Researcher: What surface does the binder cover? The target is an NB-ARC and TPR domain protein from Lasallia pustulata, possibly just one domain, and the binder is a nanobody.

Target: MAEAEAMYRRALEGSEKAWGPEHTSTLDTVDNLGNLYNNQGKMAEAEAMYRRALEGYEKAWGPEHTSTLDTINKLGVLYADQGKMAEAEAMYRRALEGYEKAWGPR

Starting nanobody: QLQLVESGGGLVQAGGSLRLSCTASGFAFRMGWFRQGPGKEREFVASIDLVDGSTYYADSVKGRFTISRDNAKNTLYLQMNSLKSEDTAVYYCAALRRVTPLPPDLEGIYDYWGKGTRVTVSS

Computed backbone of the complex, before any changes:
């Protein structure tokens, strides 16, 4: 756990220097840190990472891309775990809208 | 991380009633019941969307079973009336904490499962 965090932080710093804060390799590392913090119960830190990843994925690929929607789902779950039910519902509905647009009517 | 604990199973005579409970350790967007009878594959019973209250039932239980919830207790219920011998099964609580376009009766969309509670319907 602590060793994995140190590795991801070093990878994040390197990716930011090499490619910038919004490159897909950088965003993947941000997402991994979010997952690690979430598994540790560090909800504020997990939220910060997921919000950063969401912003970057949305800019890179738009609101309906799988990576954007997966991050929205992760934020929804995190808000629900924090007892922030209004925020969780908003994320749920946003993800649903994105899936409906991406997958279309069947 | 999400834990589901079923209760309320037991032995009941055909035509009788039983209420199952499932207590969740946290929030889920959808919860449901599946069951596995002796020598059979696990099958869908009922589900409920915990945001808007929409329900869905397998045809084999429509009109006899009612799924409901108590948000204050974070508890899902299955009221089973007019029980038949073919309702004999281990009943499993299942939960989904993510949005998906897939149908609510697909076993594979549910990420969290309880250990089950046994219901035996005798003639």
């Amino acid at each position: 756990m602590a060793e994995a965090e140190a590795m991801y932080r070093r990878a994040l710093e390197g990716s930011e220097k090499a490619w910038g804060p919004e490159h897909t390799s950088t965003l993947d590392t941000v997402d991994n840190l979010g997952n690690l913090y979430n598994n540790q119960g560090k909800m504020a830190e997990a939220e910060a990472m997921y919000r950063r990843a969401l912003e970057g994925y949305e800019k890179a690929w738009g609101p309906e891309h799988t990576s954007t929607l997966d991050t929205i789902n992760k934020l929804g779950v995190l808000y629900a775990d924090q007892g922030k039910m209004a925020e969780a519902e908003a994320m749920y509905r946003r993800a649903l809208e994105g899936y409906e647009k991406a997958w279309g009517p069947r | 991380q999400l834990q589901l604990v079923e209760s309320g199973g037991g032995l009941v005579q055909a035509g009788g009633s039983l209420r199952l409970s499932c207590t969740a350790s946290g929030f889920a967007f959808r919860m449901g019941w599946f069951r596995q009878g002796p020598g059979k594959e696990r099958e869908f019973v009922a589900s409920i969307d915990l945001v808007d209250g929409s329900t869905y039932y397998a045809d084999s239980v429509k009109g006899r079973f009612t799924i409901s919830r108590d948000n204050a207790k974070n508890t899902l219920y299955l009221q089973m009336n007019s029980l038949k011998s073919e309702d004999t099964a281990v009943y499993y609580c299942a939960a989904l904490r993510r949005v998906t376009p897939l149908p609510p009766d697909l076993e594979g969309i549910y990420d969290y499962w309880g250990k089950g509670t046994r219901v035996t319907v005798s003639s």

Modeller: It covers a helical face with a mix of aromatic, aliphatic and charged side chains. Every structure and outcome here is computed, not measured. Numbering runs sequentially along each chain, without an antibody scheme.

Researcher: What does R97N do, in the binder's CDR3 loop?

Modeller: It is predicted to be harmful. Neither the starting design nor this smaller, neutral variant has a reliable pose, so contacts cannot explain why.

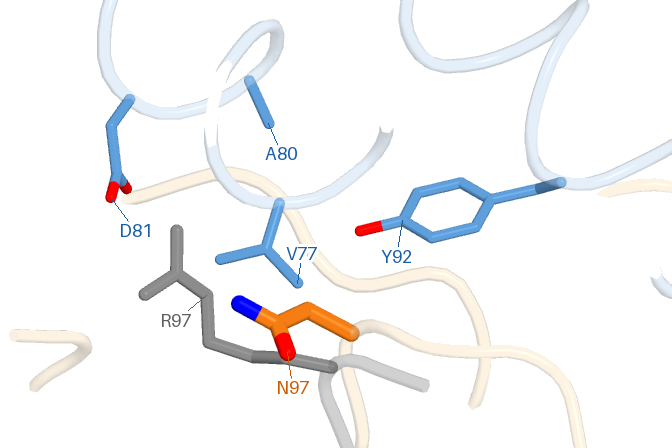
R97N near target Val77, Asp81 and Tyr92, with the old side chain gray, the new one orange and target residues blue. Each close-up shows one of several predicted models, with close polar atoms joined by dashes; only those that persist from model to model count as bonds in the text.

Researcher: And an aromatic ring there, R97Y?

Modeller: That design is less likely to bind than the start, by the model. Its placement also remains uncertain.

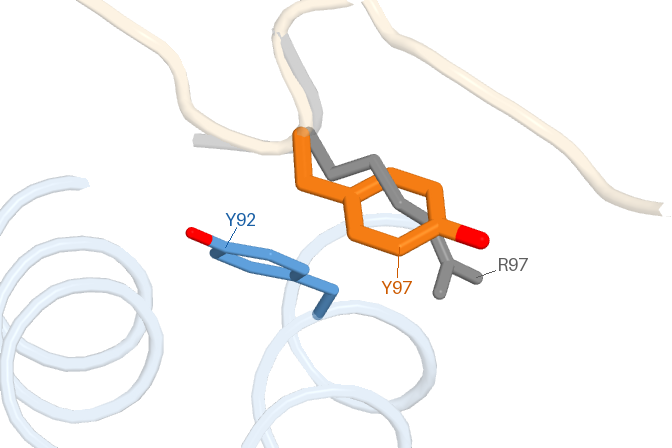
R97Y beside target Tyr92, with the old binder laid onto the new pose.

Researcher: What about R97L?

Modeller: Hydrophobic leucine is predicted to be damaging, again with no dependable interface to inspect.

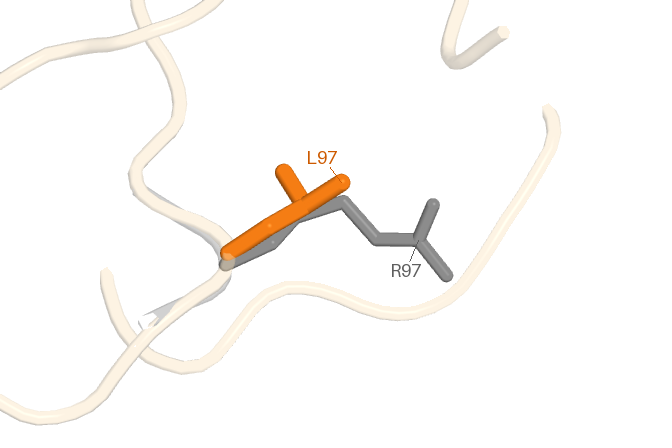
R97L, with no target residue close enough to draw.

Researcher: And removing the side chain, R97G?

Modeller: This is predicted to be harmful too, and the pose stays unresolved. Each of these replacements removes a positive charge, which may matter.

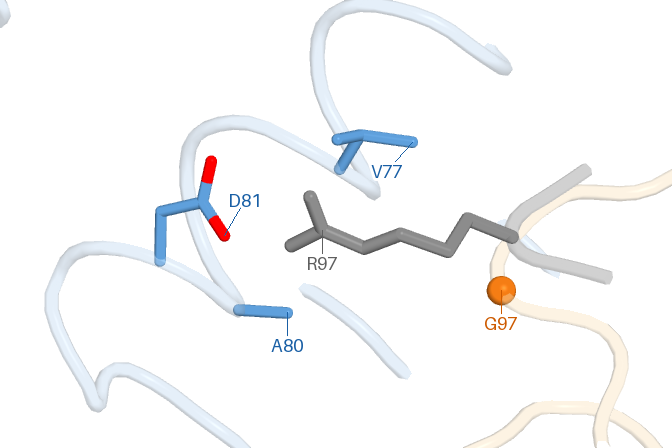
R97G near target Val77, Ala80 and Asp81.

Researcher: Further along CDR3, how does V99L fare?

Modeller: By the model, the longer side chain makes the nanobody less likely to bind. There is no trustworthy pose to supply a reason.

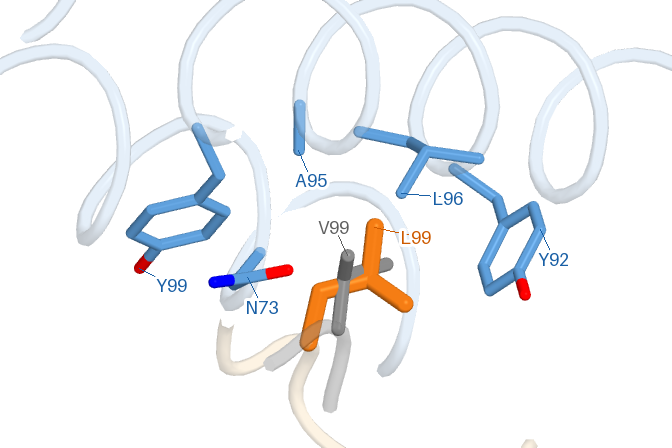
V99L among target Asn73, Tyr92, Ala95, Leu96 and Tyr99.

Researcher: What about P101F?

Modeller: Exchanging this loop's rigid proline for phenylalanine is predicted to be damaging, with the placement still unsettled. The start remains the best design so far.

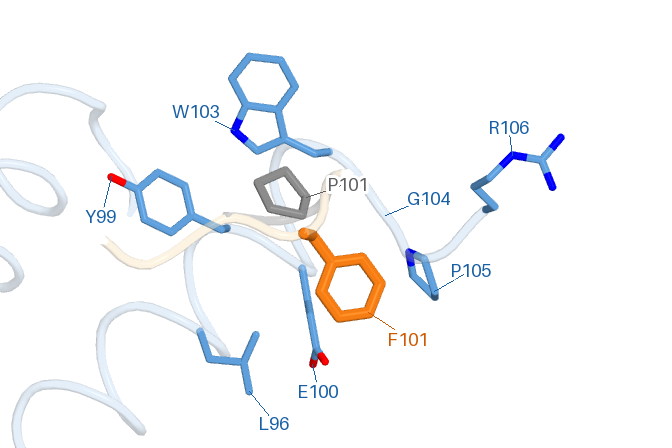
P101F near target Leu96, Tyr99, Glu100 and Trp103.

Researcher: What does the charge reversal D52R do in CDR2?

Modeller: It makes the design far more likely to bind, by the model. A credible pose appears, with binder Arg52 lying against target Leu96 and forming a salt bridge to target Glu100. The original aspartate would probably repel that glutamate. This becomes the best design so far.

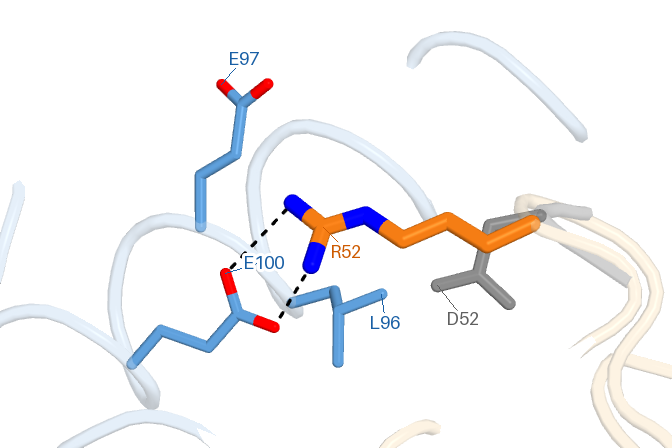
D52R near target Leu96, Glu97 and Glu100, with the old binder laid onto the new pose.

Researcher: With D52R carried forward, what about T100F in CDR3?

Modeller: It is predicted to be harmful. Binder Thr100 only grazes target Tyr99, and phenylalanine finds no lasting contact, so the added hydrophobic surface apparently goes unused.

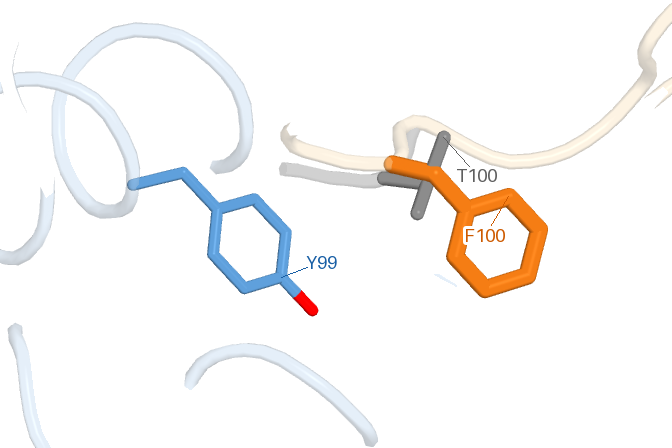
T100F beside target Tyr99.

Researcher: And T100F together with F29A, in CDR1?

Modeller: The pair is predicted to be severely damaging. Binder Phe29 rests on target Tyr92 beforehand, and afterwards the whole pose is uncertain. The drop exceeds that for T100F alone, suggesting that the ring at 29 matters in this particular background.

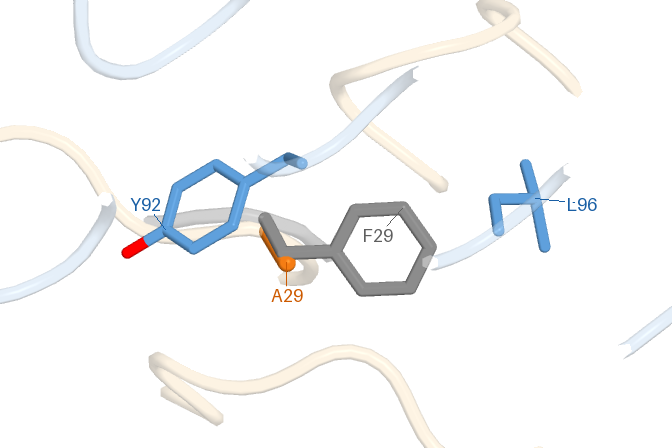
F29A near target Tyr92 and Leu96.

Researcher: How does V99M fare?

Modeller: That design is much less likely to bind, by the model. Binder Val99 makes a backbone hydrogen bond to target Asn73 and nestles among target Tyr92, Ala95, Leu96 and Tyr99. With methionine, no reliable pose remains. Given leucine's earlier result, the site seems to suit a short, branched side chain.

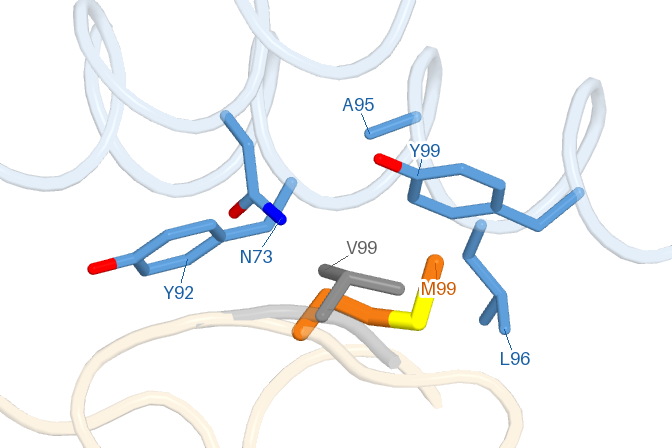
V99M among target Asn73, Tyr92, Ala95, Leu96 and Tyr99.

Researcher: What about L50W in CDR2 with D105E in CDR3?

Modeller: Together they are predicted to be advantageous, and both join D52R in the best design so far. Binder Leu50 touches target Tyr92, while tryptophan's broad ring also reaches target Met85, Ala88 and Glu89. Binder position 105 has no stable contact either way. The wider packing is a plausible cause, though neither mutation is isolated.

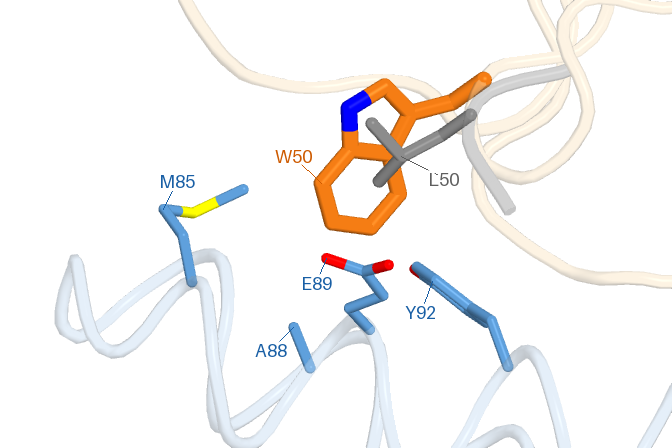
L50W near target Met85, Ala88, Glu89 and Tyr92.

Researcher: Suppose the tryptophan moves over by one, through W50V and V51W?

Modeller: That is predicted to be very harmful. Valine at binder position 50 loses hold of the target. Binder Val51 lies against target Arg93 and Leu96, whereas Trp51 keeps Arg93, leaves Leu96, and both touches and hydrogen-bonds to target Glu89. Binder Arg52 also escapes the nearby positive charge of target Arg93, but these gains apparently cannot repay the lost packing.

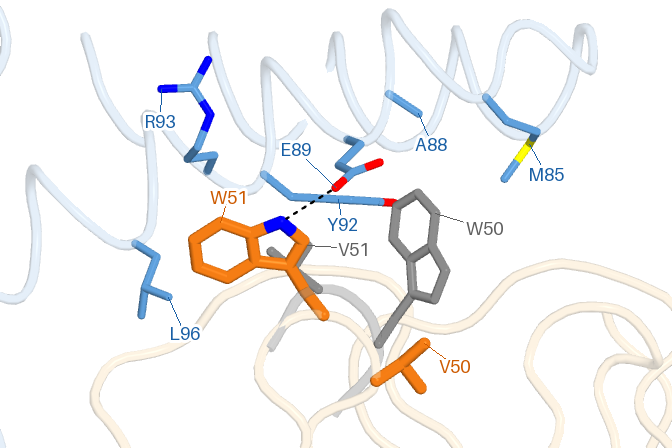
W50V and V51W near target Met85, Glu89, Tyr92, Arg93 and Leu96.

Researcher: What does P101W do?

Modeller: It is predicted to be tolerated, with no clear gain. Tryptophan sits against target Tyr99 and Trp103, as proline does. The like-charge approach of binder Arg52 to target Arg93 disappears, without evident net benefit. Proline stays.

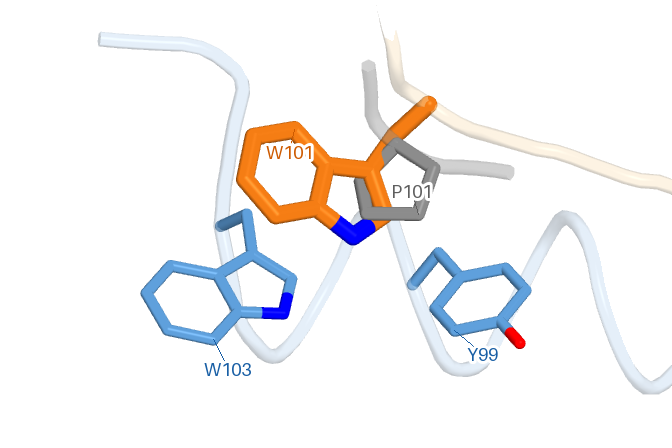
P101W beside target Tyr99 and Trp103.

Researcher: And F27L, in CDR1?

Modeller: The design is about as likely to bind as before, by the model. Binder Phe27 meets target Ala80, Met85 and Tyr92, while leucine retains only Met85, suggesting the other contacts are dispensable. The mutation is not carried forward.

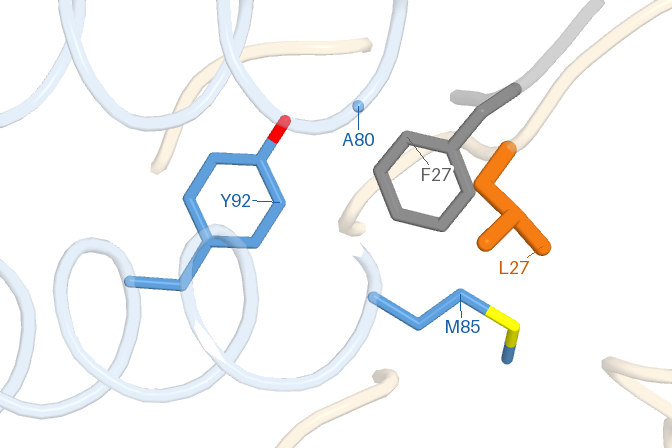
F27L near target Ala80, Met85 and Tyr92.

Researcher: Back in CDR3, what about R97W?

Modeller: It is predicted to be highly damaging. Tryptophan preserves arginine's packing against target Val77 and its backbone hydrogen bond to target Tyr92, but loses the salt bridge with target Asp81. That points to the charge, consistent with the earlier replacements here.

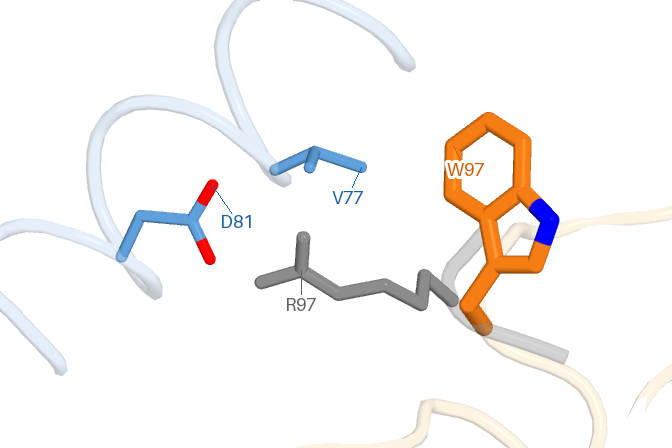
R97W beside target Val77 and Asp81.

Researcher: How do T100N and P101M fare together?

Modeller: By the model, they leave the design less likely to bind. Asparagine gives up threonine's light touch on target Tyr99. Methionine keeps proline's contact with that tyrosine but trades target Trp103 for Glu100, perhaps a poorer partner for a nonpolar side chain. Either mutation could be responsible.

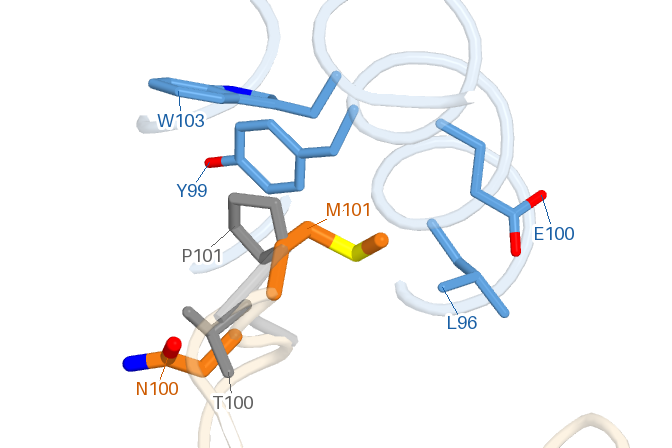
T100N and P101M near target Leu96, Tyr99, Glu100 and Trp103.

Researcher: And P101A alone?

Modeller: Alanine is predicted to be harmful. Proline's packing against target Tyr99 and Trp103 gives way to glancing contacts with target Tyr99 and Arg106. A methyl group is probably too small to engage both rings.

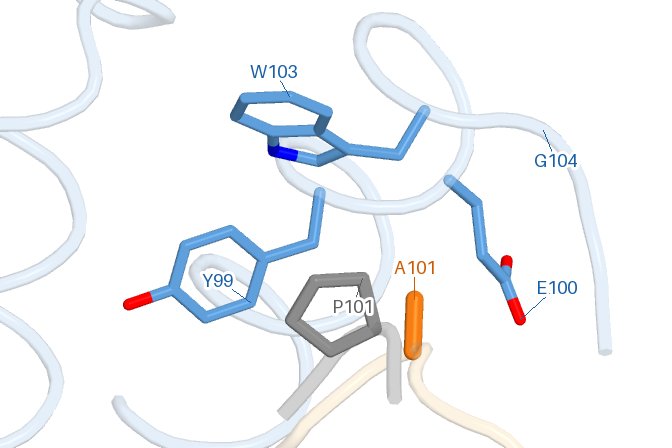
P101A near target Tyr99, Glu100 and Trp103.

Researcher: What does F29A do by itself on the best design so far?

Modeller: It is predicted to be helpful, and it is kept. Binder Phe29 touches target Tyr92 and Leu96, while alanine keeps only Tyr92. Binder Trp50 also loses target Ala88, and binder Val99 loses target Ala95 and Tyr99, so the contacts do not explain the gain. Unlike the earlier design with F29A, this one has L50W and D105E and lacks T100F, so context seems to matter.

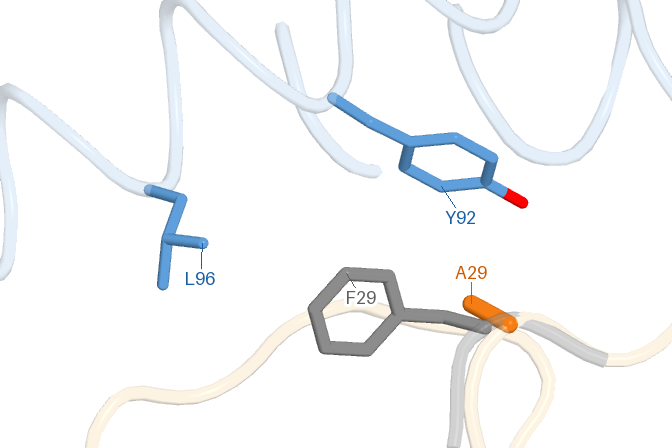
F29A beside target Tyr92 and Leu96.

Researcher: Which design is best overall?

Modeller: The one carrying F29A, L50W, D52R and D105E. By the model, it is far more likely to bind than the start, although confidence in its interface is only moderate.

Its sequence: QLQLVESGGGLVQAGGSLRLSCTASGFAARMGWFRQGPGKEREFVASIDWVRGSTYYADSVKGRFTISRDNAKNTLYLQMNSLKSEDTAVYYCAALRRVTPLPPELEGIYDYWGKGTRVTVSS

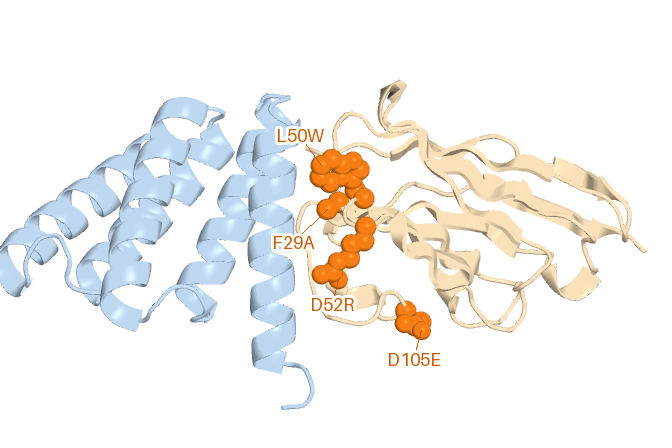
The whole final complex, with the target pale blue, the binder pale orange and side chains that differ from the start as orange spheres.

Researcher: So what does this target want from a binder?

Modeller: The predictions favor nonpolar packing around target Tyr92 and Leu96, flanked by two salt bridges: binder Arg52 to target Glu100, and binder Arg97 to target Asp81. They favor a compact valine at binder position 99, with its backbone bond to target Asn73, and proline or tryptophan at 101 against target Tyr99 and Trp103. Tryptophan at binder position 50 appears to suit target Met85, Glu89 and Tyr92, though it is seen only alongside D105E. In the binder's CDR1, position 27 accepts phenylalanine or leucine, and 29 favors alanine in the final background.

They argue against removing the binder's positive charge at 97, placing an aspartate at 52, lengthening 99, putting phenylalanine at 100, shrinking 101 to alanine, or shifting the tryptophan from 50 to 51.